Antibody Fv variants against a DUF3347 domain-containing protein

The target is a DUF3347 domain-containing protein from Cyclobacteriaceae.

Target sequence: MKKLFILAAFVFGAFFFQEVKAQIPSIPKMDLQTQVLGALNTFDGLGLSADHESKLKANNQSFTDDIFKVLNSSATDAVKKNQFLDLKKTRQNFLMGLLGQQLLGNYNKSVTNLIKPFKKQLGLAALAF

Starting Fv, numbered sequentially along each chain: VH: QITLKESGPTLVKPTQTLTLTCTVSGFSLTSSEVNWIRQPPGKALEWLGVISPFGWTLYNAAFMSRLTITKDNSKNQVVLTMNNMDPVDTATYYCARDVYNGKSLYIAFWGQGTLVTVSS VL: DIQMTQSPSSLSASVGDRVTITCKASQDVNGDVAWYQQKPGKAPKLLIYDASNRHTGVPDRFSGSGYGTDFTFTISSLQPEDIATYFCQQDYSFEDTFGQGTKLEIK

In silico complex, binder last:
Amino acid sequence: MKKLFILAAFVFGAFFFQEVKAQIPSIPKMDLQTQVLGALNTFDGLGLSADHESKLKANNQSFTDDIFKVLNSSATDAVKKNQFLDLKKTRQNFLMGLLGQQLLGNYNKSVTNLIKPFKKQLGLAALAF
Amino acid sequence: QITLKESGPTLVKPTQTLTLTCTVSGFSLTSSEVNWIRQPPGKALEWLGVISPFGWTLYNAAFMSRLTITKDNSKNQVVLTMNNMDPVDTATYYCARDVYNGKSLYIAFWGQGTLVTVSS
Amino acid sequence: DIQMTQSPSSLSASVGDRVTITCKASQDVNGDVAWYQQKPGKAPKLLIYDASNRHTGVPDRFSGSGYGTDFTFTISSLQPEDIATYFCQQDYSFEDTFGQGTKLEIK
């Protein structure tokens, strides 16, 4: 009876108690890998062609998968550090070939800003961005 | 109410290992990161590192070889371990949590700090 | 890593004075600078974020400005309770770095 009453009160009274929780900032509830991919796939204001967007999305998916494969591996921190730096190098070479220097600079700046909410959750993977 | 509190030894001899515990309340270690930051007397704050909700760590490169940050989510505890202490490591040590403002993270919740003195 | 060079290292001013503290980043950090107040024996308190925005509850005599590498923190009319050390901090890179601090005294 108390559990059912608390659940019903939560539905009707939730907005009276939101003030108590308002000072606790939260990171979005989607999983971290999905959030990182979403940030990488944000192209607003970049002026990409449909062909370039398609190629960039494919690279972003592969890059994100590789990042989380390294994060979830049993490798030492020293090995993971090198793997993330290698992933960064390979990705930046691909991006240079696809976007050229000016547009790559704009995209990297956008990614840096969008990744900031997650930077401390990513651990050593932050080195790849 | 969000709180963080540092505990551990206040005196350590050179070459010994320092272990500090941060006990948190008002939030879950499975949803928020915890930073360690230190301040030598009269000097700048130095960010040491962070542990994520997933247990992944990032360390300041200058300290990476000597630092380990671990946690126990069920005990609400984050542990800093720092090897090979030297008198220059004398500082007040803080644990701290960020606030997300919709764009960036800023360190808004601090423990009271604990002074660790490294001397013979 | 990004170095934050703060000046002056200390200053003395009278109640009612306008106080200005500067912070210079070793590279472009956009507007990703925060300012903290630290009173003796206490943890730092966040005053300013994103270079110019006051944190909740911070009096309007505290302000900040800047973009890129040069940042300014101002107290428009110094009060006795403002005796503290003030720090800048960049949040642009993945490693947080802090300025050396400015010790403010009232003469």

Every structure here, and every gain, loss or tie in binding, is computed rather than measured.

The first candidate has glutamine in place of VH Trp56 and serine in place of VL Asp32. The tryptophan lies against target Phe68 and Leu71 and hydrogen-bonds to the Leu71 backbone, while the aspartate forms a salt bridge with target Lys116. Owing to these mutations, the complex is predicted to weaken. No reliable pose emerges, and the lost aromatic surface, the lost charge pair or both may be responsible.

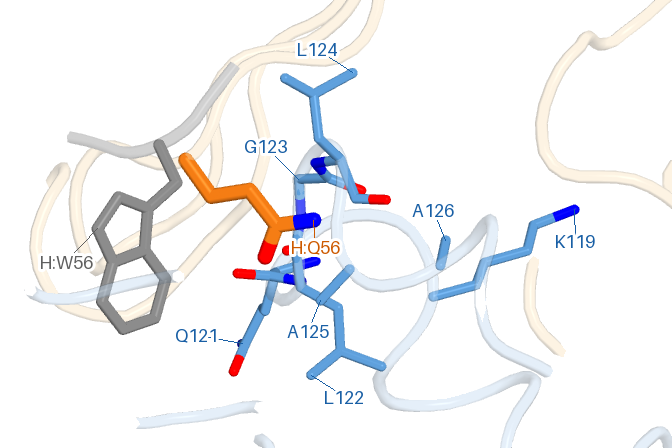
Glutamine in place of VH Trp56, overlaid on the earlier pose near target Leu122 and Gly123, with the old side chain gray, the new one orange and the target blue. Only one of the repeated predictions is pictured each time, with dashes for its possible hydrogen bonds; only those that persist from model to model count as bonds in the text.

Next come tryptophan in place of VH Leu58, which rests on target Gly123 and Leu124, and glutamate in place of VH Ser104, which grazes target Lys116. Judged against the starting design, the pair confers diminished predicted binding. The Fv cannot be placed with confidence. Tryptophan may be too bulky here, and an acid near the lysine evidently does not rescue the pair.

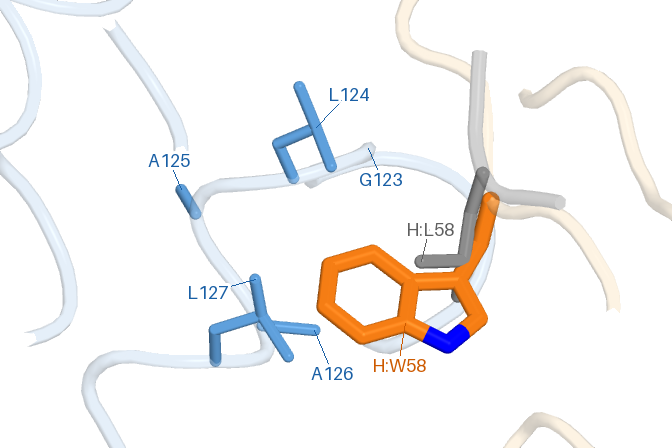
Tryptophan in place of VH Leu58, overlaid on the earlier pose beside target Gly123 and Leu124.

Glutamate in place of VH Phe54 is paired with isoleucine in place of VL Phe94. The old rings touch target Leu32 and Ala126, respectively. The change is expected to hurt binding. The new contacts are uncertain, but both mutations plausibly reduce nonpolar contact, and one brings a charge toward a leucine.

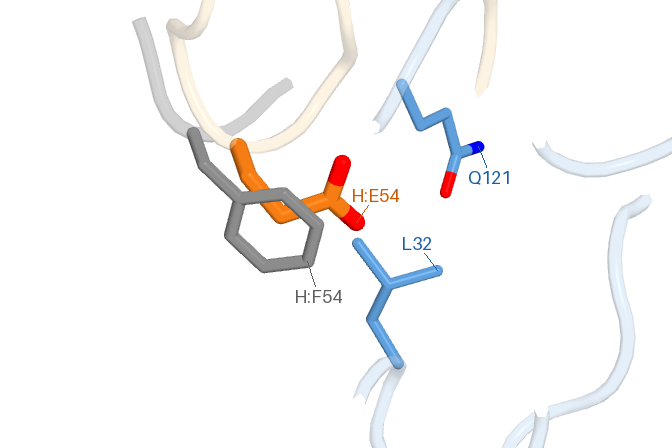
Glutamate in place of VH Phe54, overlaid on the earlier pose near target Leu32 and Gln121.

Another candidate carries leucine in place of VH Glu33, which lies along target Lys120, and methionine in place of VH Tyr100, which sits on target Pro117. When these are introduced, the modelled complex is weaker and has no dependable pose. Removing an acid beside the lysine is one possible cost, and removing the ring from the proline is another.

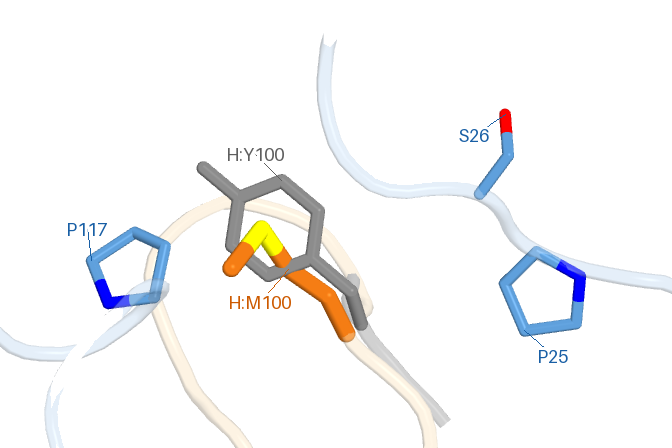
Methionine in place of VH Tyr100, overlaid on the earlier pose near target Pro25, Ser26 and Pro117.

In CDR-H3, leucine in place of VH Lys103 comes with glutamate in place of VH Leu105. The old lysine brushes target Lys116, and the old leucine leans on target Lys120. This yields a binder predicted to grip less firmly than the starting design. Its geometry is unresolved, but a lysine has a long hydrocarbon stem, which leucine at VH 105 may suit better than an acid does.

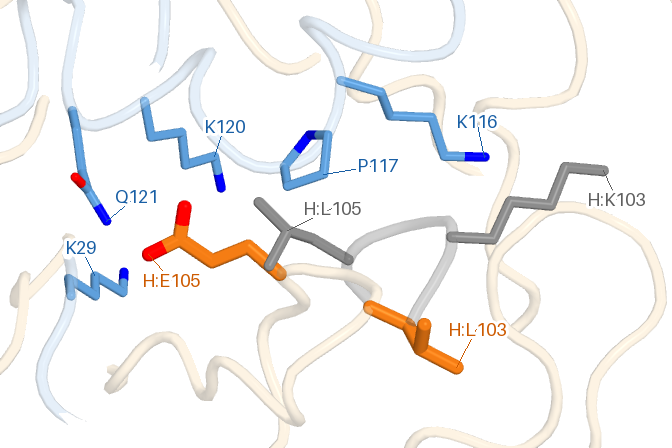
Glutamate in place of VH Leu105 and leucine in place of VH Lys103, with target Lys116 and Lys120.

The next mutations are arginine in place of VH Tyr100, the ring on target Pro117, and glycine in place of VL Ser93, whose backbone hydrogen-bonds to target Lys119. This variant's computed binding outperforms the starting design, making it the best design so far, and both mutations are carried forward. The pose shifts: the arginine hydrogen-bonds to the backbone of target Pro117, the glycine keeps the bond to Lys119, and VH Ser104 gains one to target Lys116. Glycine may let the loop settle more easily around a contact that needs no side chain, though the two mutations' effects cannot be separated.

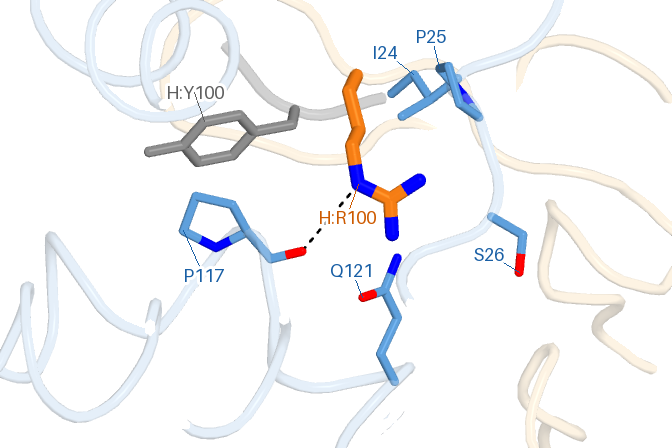
Arginine in place of VH Tyr100, with target Pro117 and Gln121.

Tyrosine in place of VH Phe27 and tyrosine in place of VH Thr30 alter CDR-H1 positions with no lasting target contact. With these mutations, the complex is predicted to stay about as stable as before, and neither is kept. VH Tyr30 only skims target Ile27. Elsewhere, gains such as a salt bridge from VL Asp91 to target Lys116 accompany the loss of the VH Ser104 hydrogen bond. The mutated sites are probably too peripheral to matter much.

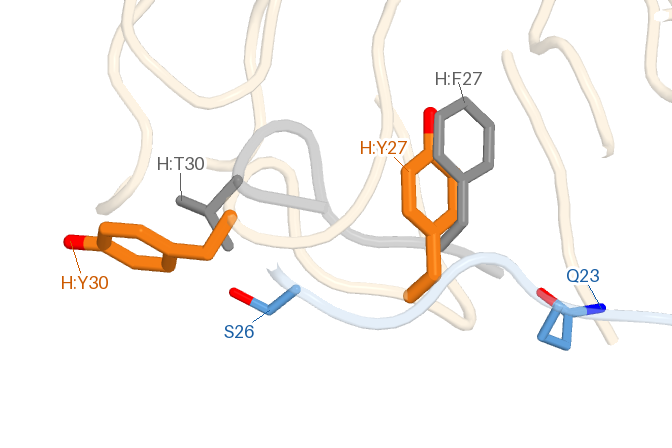
Tyrosines in place of VH Phe27 and Thr30, with target Gln23 and Ser26.

Phenylalanine in place of VH Tyr59, which lightly touches target Asp77, is combined with lysine in place of VH Arg97, which makes no consistent contact. Judged against the best design so far, the pair confers essentially no change in predicted binding and is set aside. The phenylalanine still grazes Asp77 and the lysine stays unengaged, while VH Met64 meets target Lys81 and VH Ser104 loses its hydrogen bond. Conservative swaps at the margin seem to be tolerated.

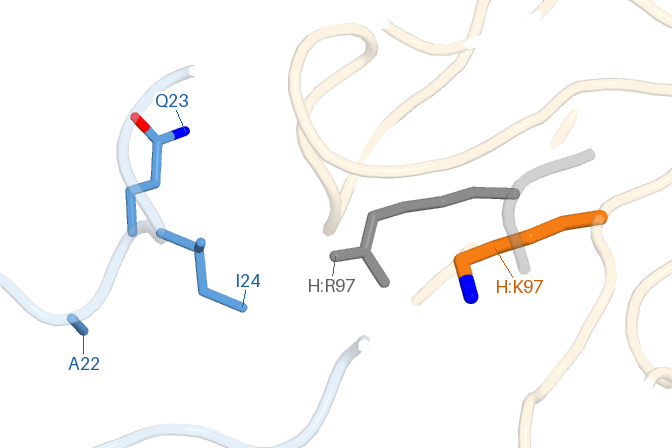
Lysine in place of VH Arg97, with target Ala22, Gln23 and Ile24.

The following candidate has aspartate in place of VH Ile107, which just reaches target Lys120, and tyrosine in place of VL Asn53, which has no regular partner on the target. The change is predicted to hurt binding badly, leaving no trustworthy pose. Such sparse contacts do not explain so large a loss, although a charge at VH 107 might disturb the base of CDR-H3.

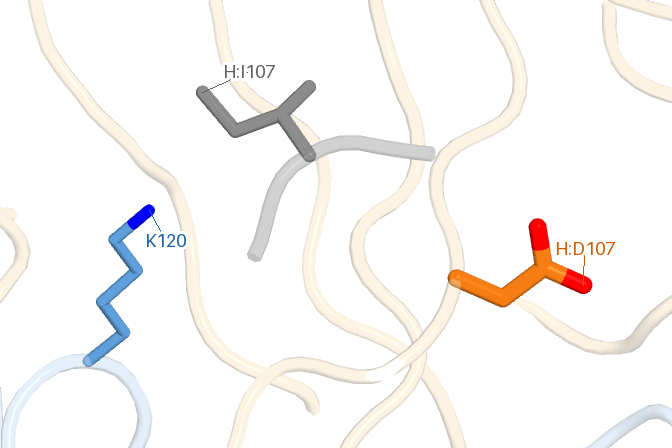
Aspartate in place of VH Ile107, overlaid on the earlier pose near target Lys120.

Valine in place of VH Ser32, which does not steadily engage the target, accompanies isoleucine in place of VH Phe54, which contacts target Leu32. When they are introduced, the computed complex is weaker and its arrangement uncertain. Candidates with either a charged or a branched nonpolar residue at VH 54 have now lost ground, suggesting that the flat ring matters, though each carries a second mutation.

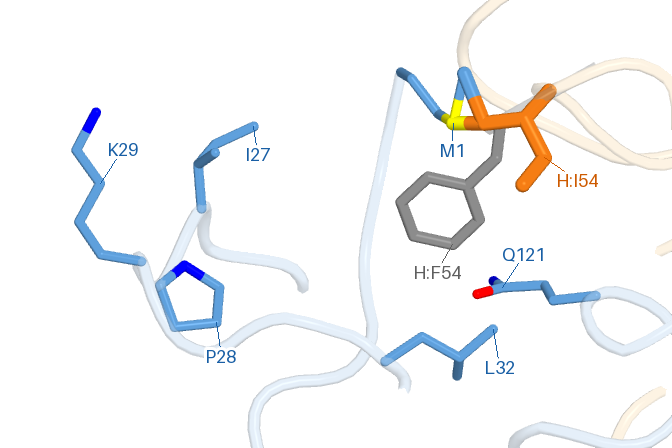
Isoleucine in place of VH Phe54, with target Lys29, Leu32 and Gln121.

In CDR-L3, glutamate in place of VL Asp91 joins glutamine in place of VL Asp96. Asp91 holds target Lys119 by a salt bridge and a backbone hydrogen bond, and Asp96 forms salt bridges with target Lys119 and Lys120. The resulting binder is expected to grip far less firmly than the best design so far. With no credible pose to inspect, neutralizing VL 96 beside these lysines is a likely cause, but the longer acid at VL 91 could also fit poorly.

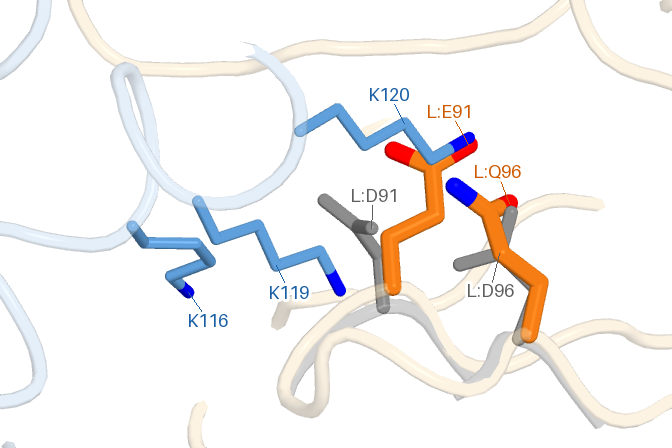
Glutamate in place of VL Asp91 and glutamine in place of VL Asp96, overlaid on the earlier pose near target Lys119 and Lys120.

Tyrosine in place of VH Phe54 and lysine in place of VH Leu58 change the ring on target Leu32 and the side chain over target Gly123 and Leu124. This variant's predicted binding underperforms the best design so far by a wide margin. No clear binding mode appears. Both mutations bring polar groups to nonpolar contacts, where shedding water may be costly.

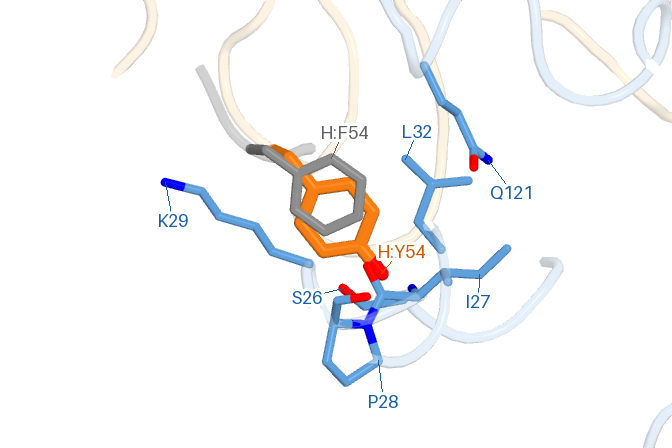
Tyrosine in place of VH Phe54, overlaid on the earlier pose near target Lys29, Leu32 and Gln121.

Next are glycine in place of VH Ser31, which lacks a stable contact, and tyrosine in place of VH Ser52, which nestles against target Gln121. Owing to this pair, the modelled complex weakens sharply and has no settled pose. The space around VH 52 may be too small for a ring, and the glycine could also loosen CDR-H1.

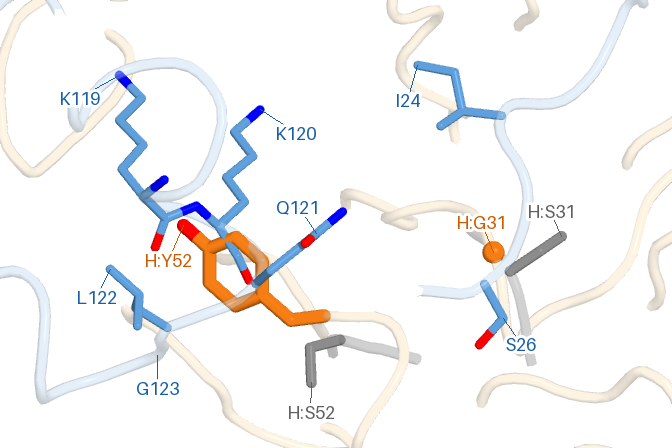
Tyrosine in place of VH Ser52 and glycine in place of VH Ser31, overlaid on the earlier pose near target Ser26 and Gln121.

Another candidate has tyrosine in place of VH Trp56, which lies on target Phe68 and Leu71, and valine in place of VH Thr57, which at this stage only brushes target Asp77, Gly123 and Leu124. Judged against the best design so far, the pair confers improved predicted binding, and both mutations are carried forward. The tyrosine contacts target Leu71 and Leu122 and hydrogen-bonds to Asn72, while the valine makes a backbone-to-backbone hydrogen bond with target Leu124. Nearby, VH Ser52 bonds to the backbone of target Gln121, VH Phe54 meets that same residue, and VH Tyr59 bonds to target Asp77. A smaller ring with a polar tip, next to a strand-favoring valine, may seat all of CDR-H2 better.

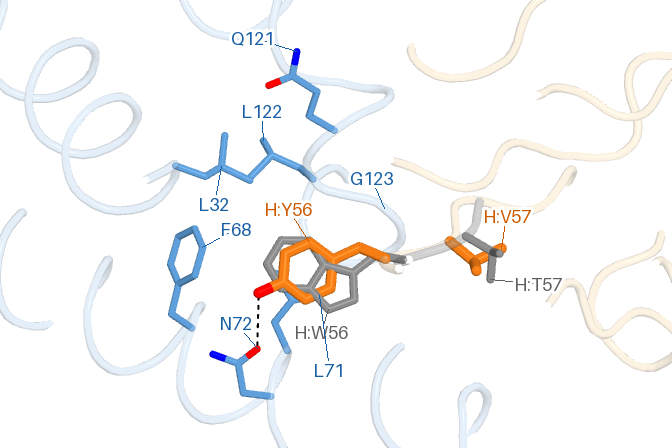
Tyrosine in place of VH Trp56 and valine in place of VH Thr57, with target Leu71, Asn72 and Leu122.

Leucine in place of VH Ser52 and aspartate in place of VH Val57 follow. The old residues hydrogen-bond to the target backbone at Gln121 and Leu124, respectively. The change is computed to hurt binding severely, and the new contacts cannot be assigned. As with tyrosine, a larger residue at VH 52 may crowd target Gln121, though aspartate could also unsettle the strand at VH 57.

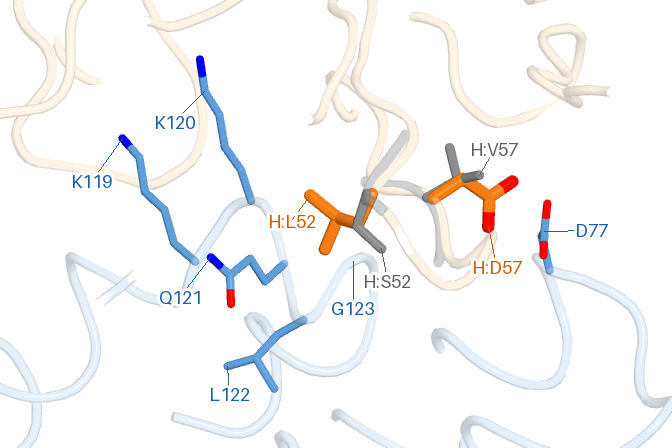
Leucine in place of VH Ser52 and aspartate in place of VH Val57, overlaid on the earlier pose near target Asp77 and Gln121.

Tyrosine in place of VH Arg100 restores the starting residue, alongside serine in place of VL Asp91. The arginine bonds to the backbone of target Pro117, and the aspartate holds target Lys119 through both charge and backbone. When these are introduced, the predicted complex is tighter, and the candidate becomes the best design so far. The tyrosine lies against target Lys116 and Pro117. The serine keeps the backbone bond to target Lys119, which gains another from VL Tyr92 and a contact with VH Leu105. Lys119 gives up its salt bridges to VL 91 and 96, and VH Tyr59 lets go of target Asp77. Backbone oxygens may therefore serve this lysine well enough without a paired charge, but neither mutation can take sole credit.

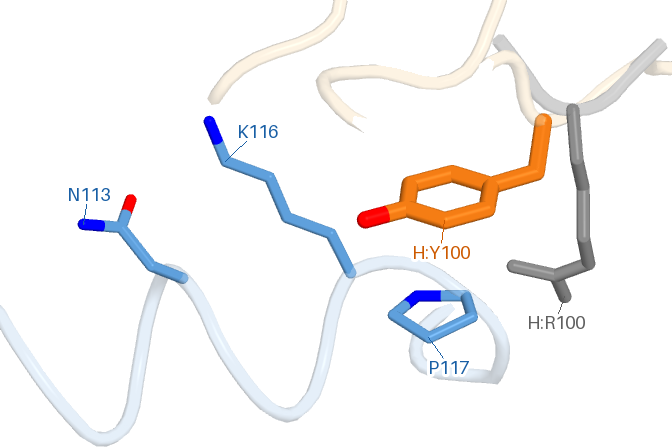
Tyrosine in place of VH Arg100 near target Lys116 and Pro117, with the old binder overlaid on the new pose.

Asparagine in place of VL Ser91 is paired with serine in place of VL Tyr92. Both old residues offer backbone hydrogen bonds to target Lys119, and the tyrosine also rests on target Thr112. This yields a binder predicted to grip far less firmly than the best design so far. The pose shifts, with the asparagine keeping its backbone bond but the new serine only grazing target Lys116 and Lys119. VH Glu33, Pro53 and Leu58 lose contact with target Lys120, Gln121 and Leu124, respectively, and gains such as a restored salt bridge from VL Asp96 to target Lys119 do not compensate. The small residue and its aromatic neighbor may together hold CDR-L3 in position.

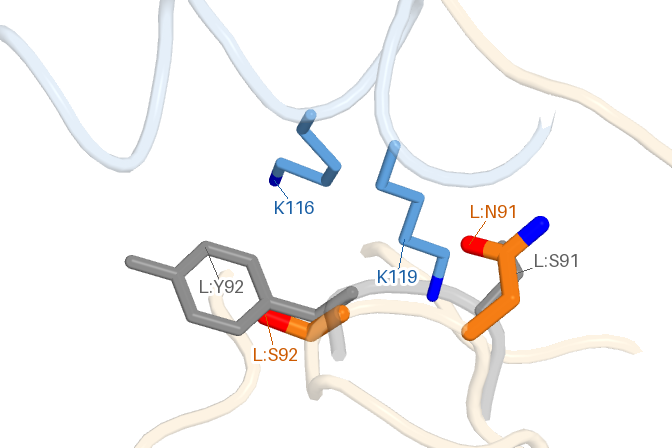
Asparagine in place of VL Ser91 and serine in place of VL Tyr92 near target Lys116 and Lys119, with the old binder overlaid on the new pose.

The best design overall has tyrosine in place of VH Trp56, valine in place of VH Thr57, serine in place of VL Asp91 and glycine in place of VL Ser93, with VH 100 back at tyrosine. It is predicted to bind far better than the starting design, through a confidently modelled interface.

Final Fv: VH: QITLKESGPTLVKPTQTLTLTCTVSGFSLTSSEVNWIRQPPGKALEWLGVISPFGYVLYNAAFMSRLTITKDNSKNQVVLTMNNMDPVDTATYYCARDVYNGKSLYIAFWGQGTLVTVSS VL: DIQMTQSPSSLSASVGDRVTITCKASQDVNGDVAWYQQKPGKAPKLLIYDASNRHTGVPDRFSGSGYGTDFTFTISSLQPEDIATYFCQQSYGFEDTFGQGTKLEIK

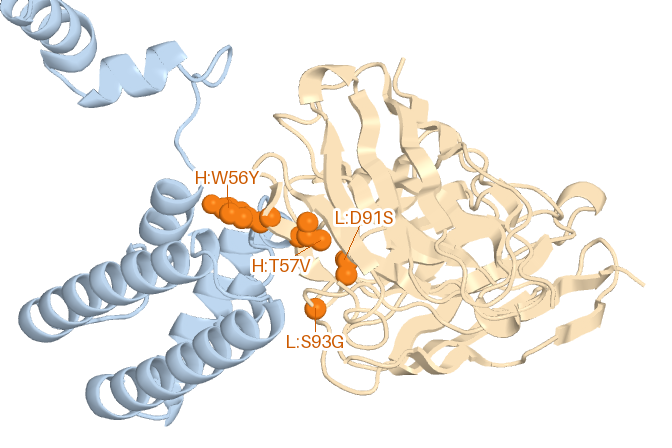
The whole final complex, with the target pale blue, the binder pale orange and side chains that differ from the start as orange spheres.

The predictions favor a binder built around the target stretch from Lys116 to Leu124, with each lysine treated differently. Target Lys120 takes salt bridges from VH Asp98 and VL Asp96 and a hydrogen bond from VH Asn35, with VH Glu33, Val50 and Leu105 around it. Target Lys119 is held by the backbone of VL 91 to 93, where the favored combination is small residues flanking a tyrosine, followed by Phe94 against target Ile115, Leu122, Ala126 and Phe129. Target Lys116 pairs with VL Asp32 and shares the ring of VH Tyr100 with target Pro117.

In CDR-H2, the predictions favor a small serine at VH 52 beside target Gln121, phenylalanine at VH 54 on target Leu32, tyrosine at VH 56 reaching target Leu71 and Asn72, valine at VH 57, and leucine at VH 58 over target Gly123 and Leu124. They disfavor bulk at VH 52, replacing VH Phe54 or Leu58, acids at VH 57, 105 or 107, neutralizing VL Asp32 or Asp96, and removing the rings at VL 92 or 94. Because the mutations come in pairs, each of these single-position preferences remains an inference.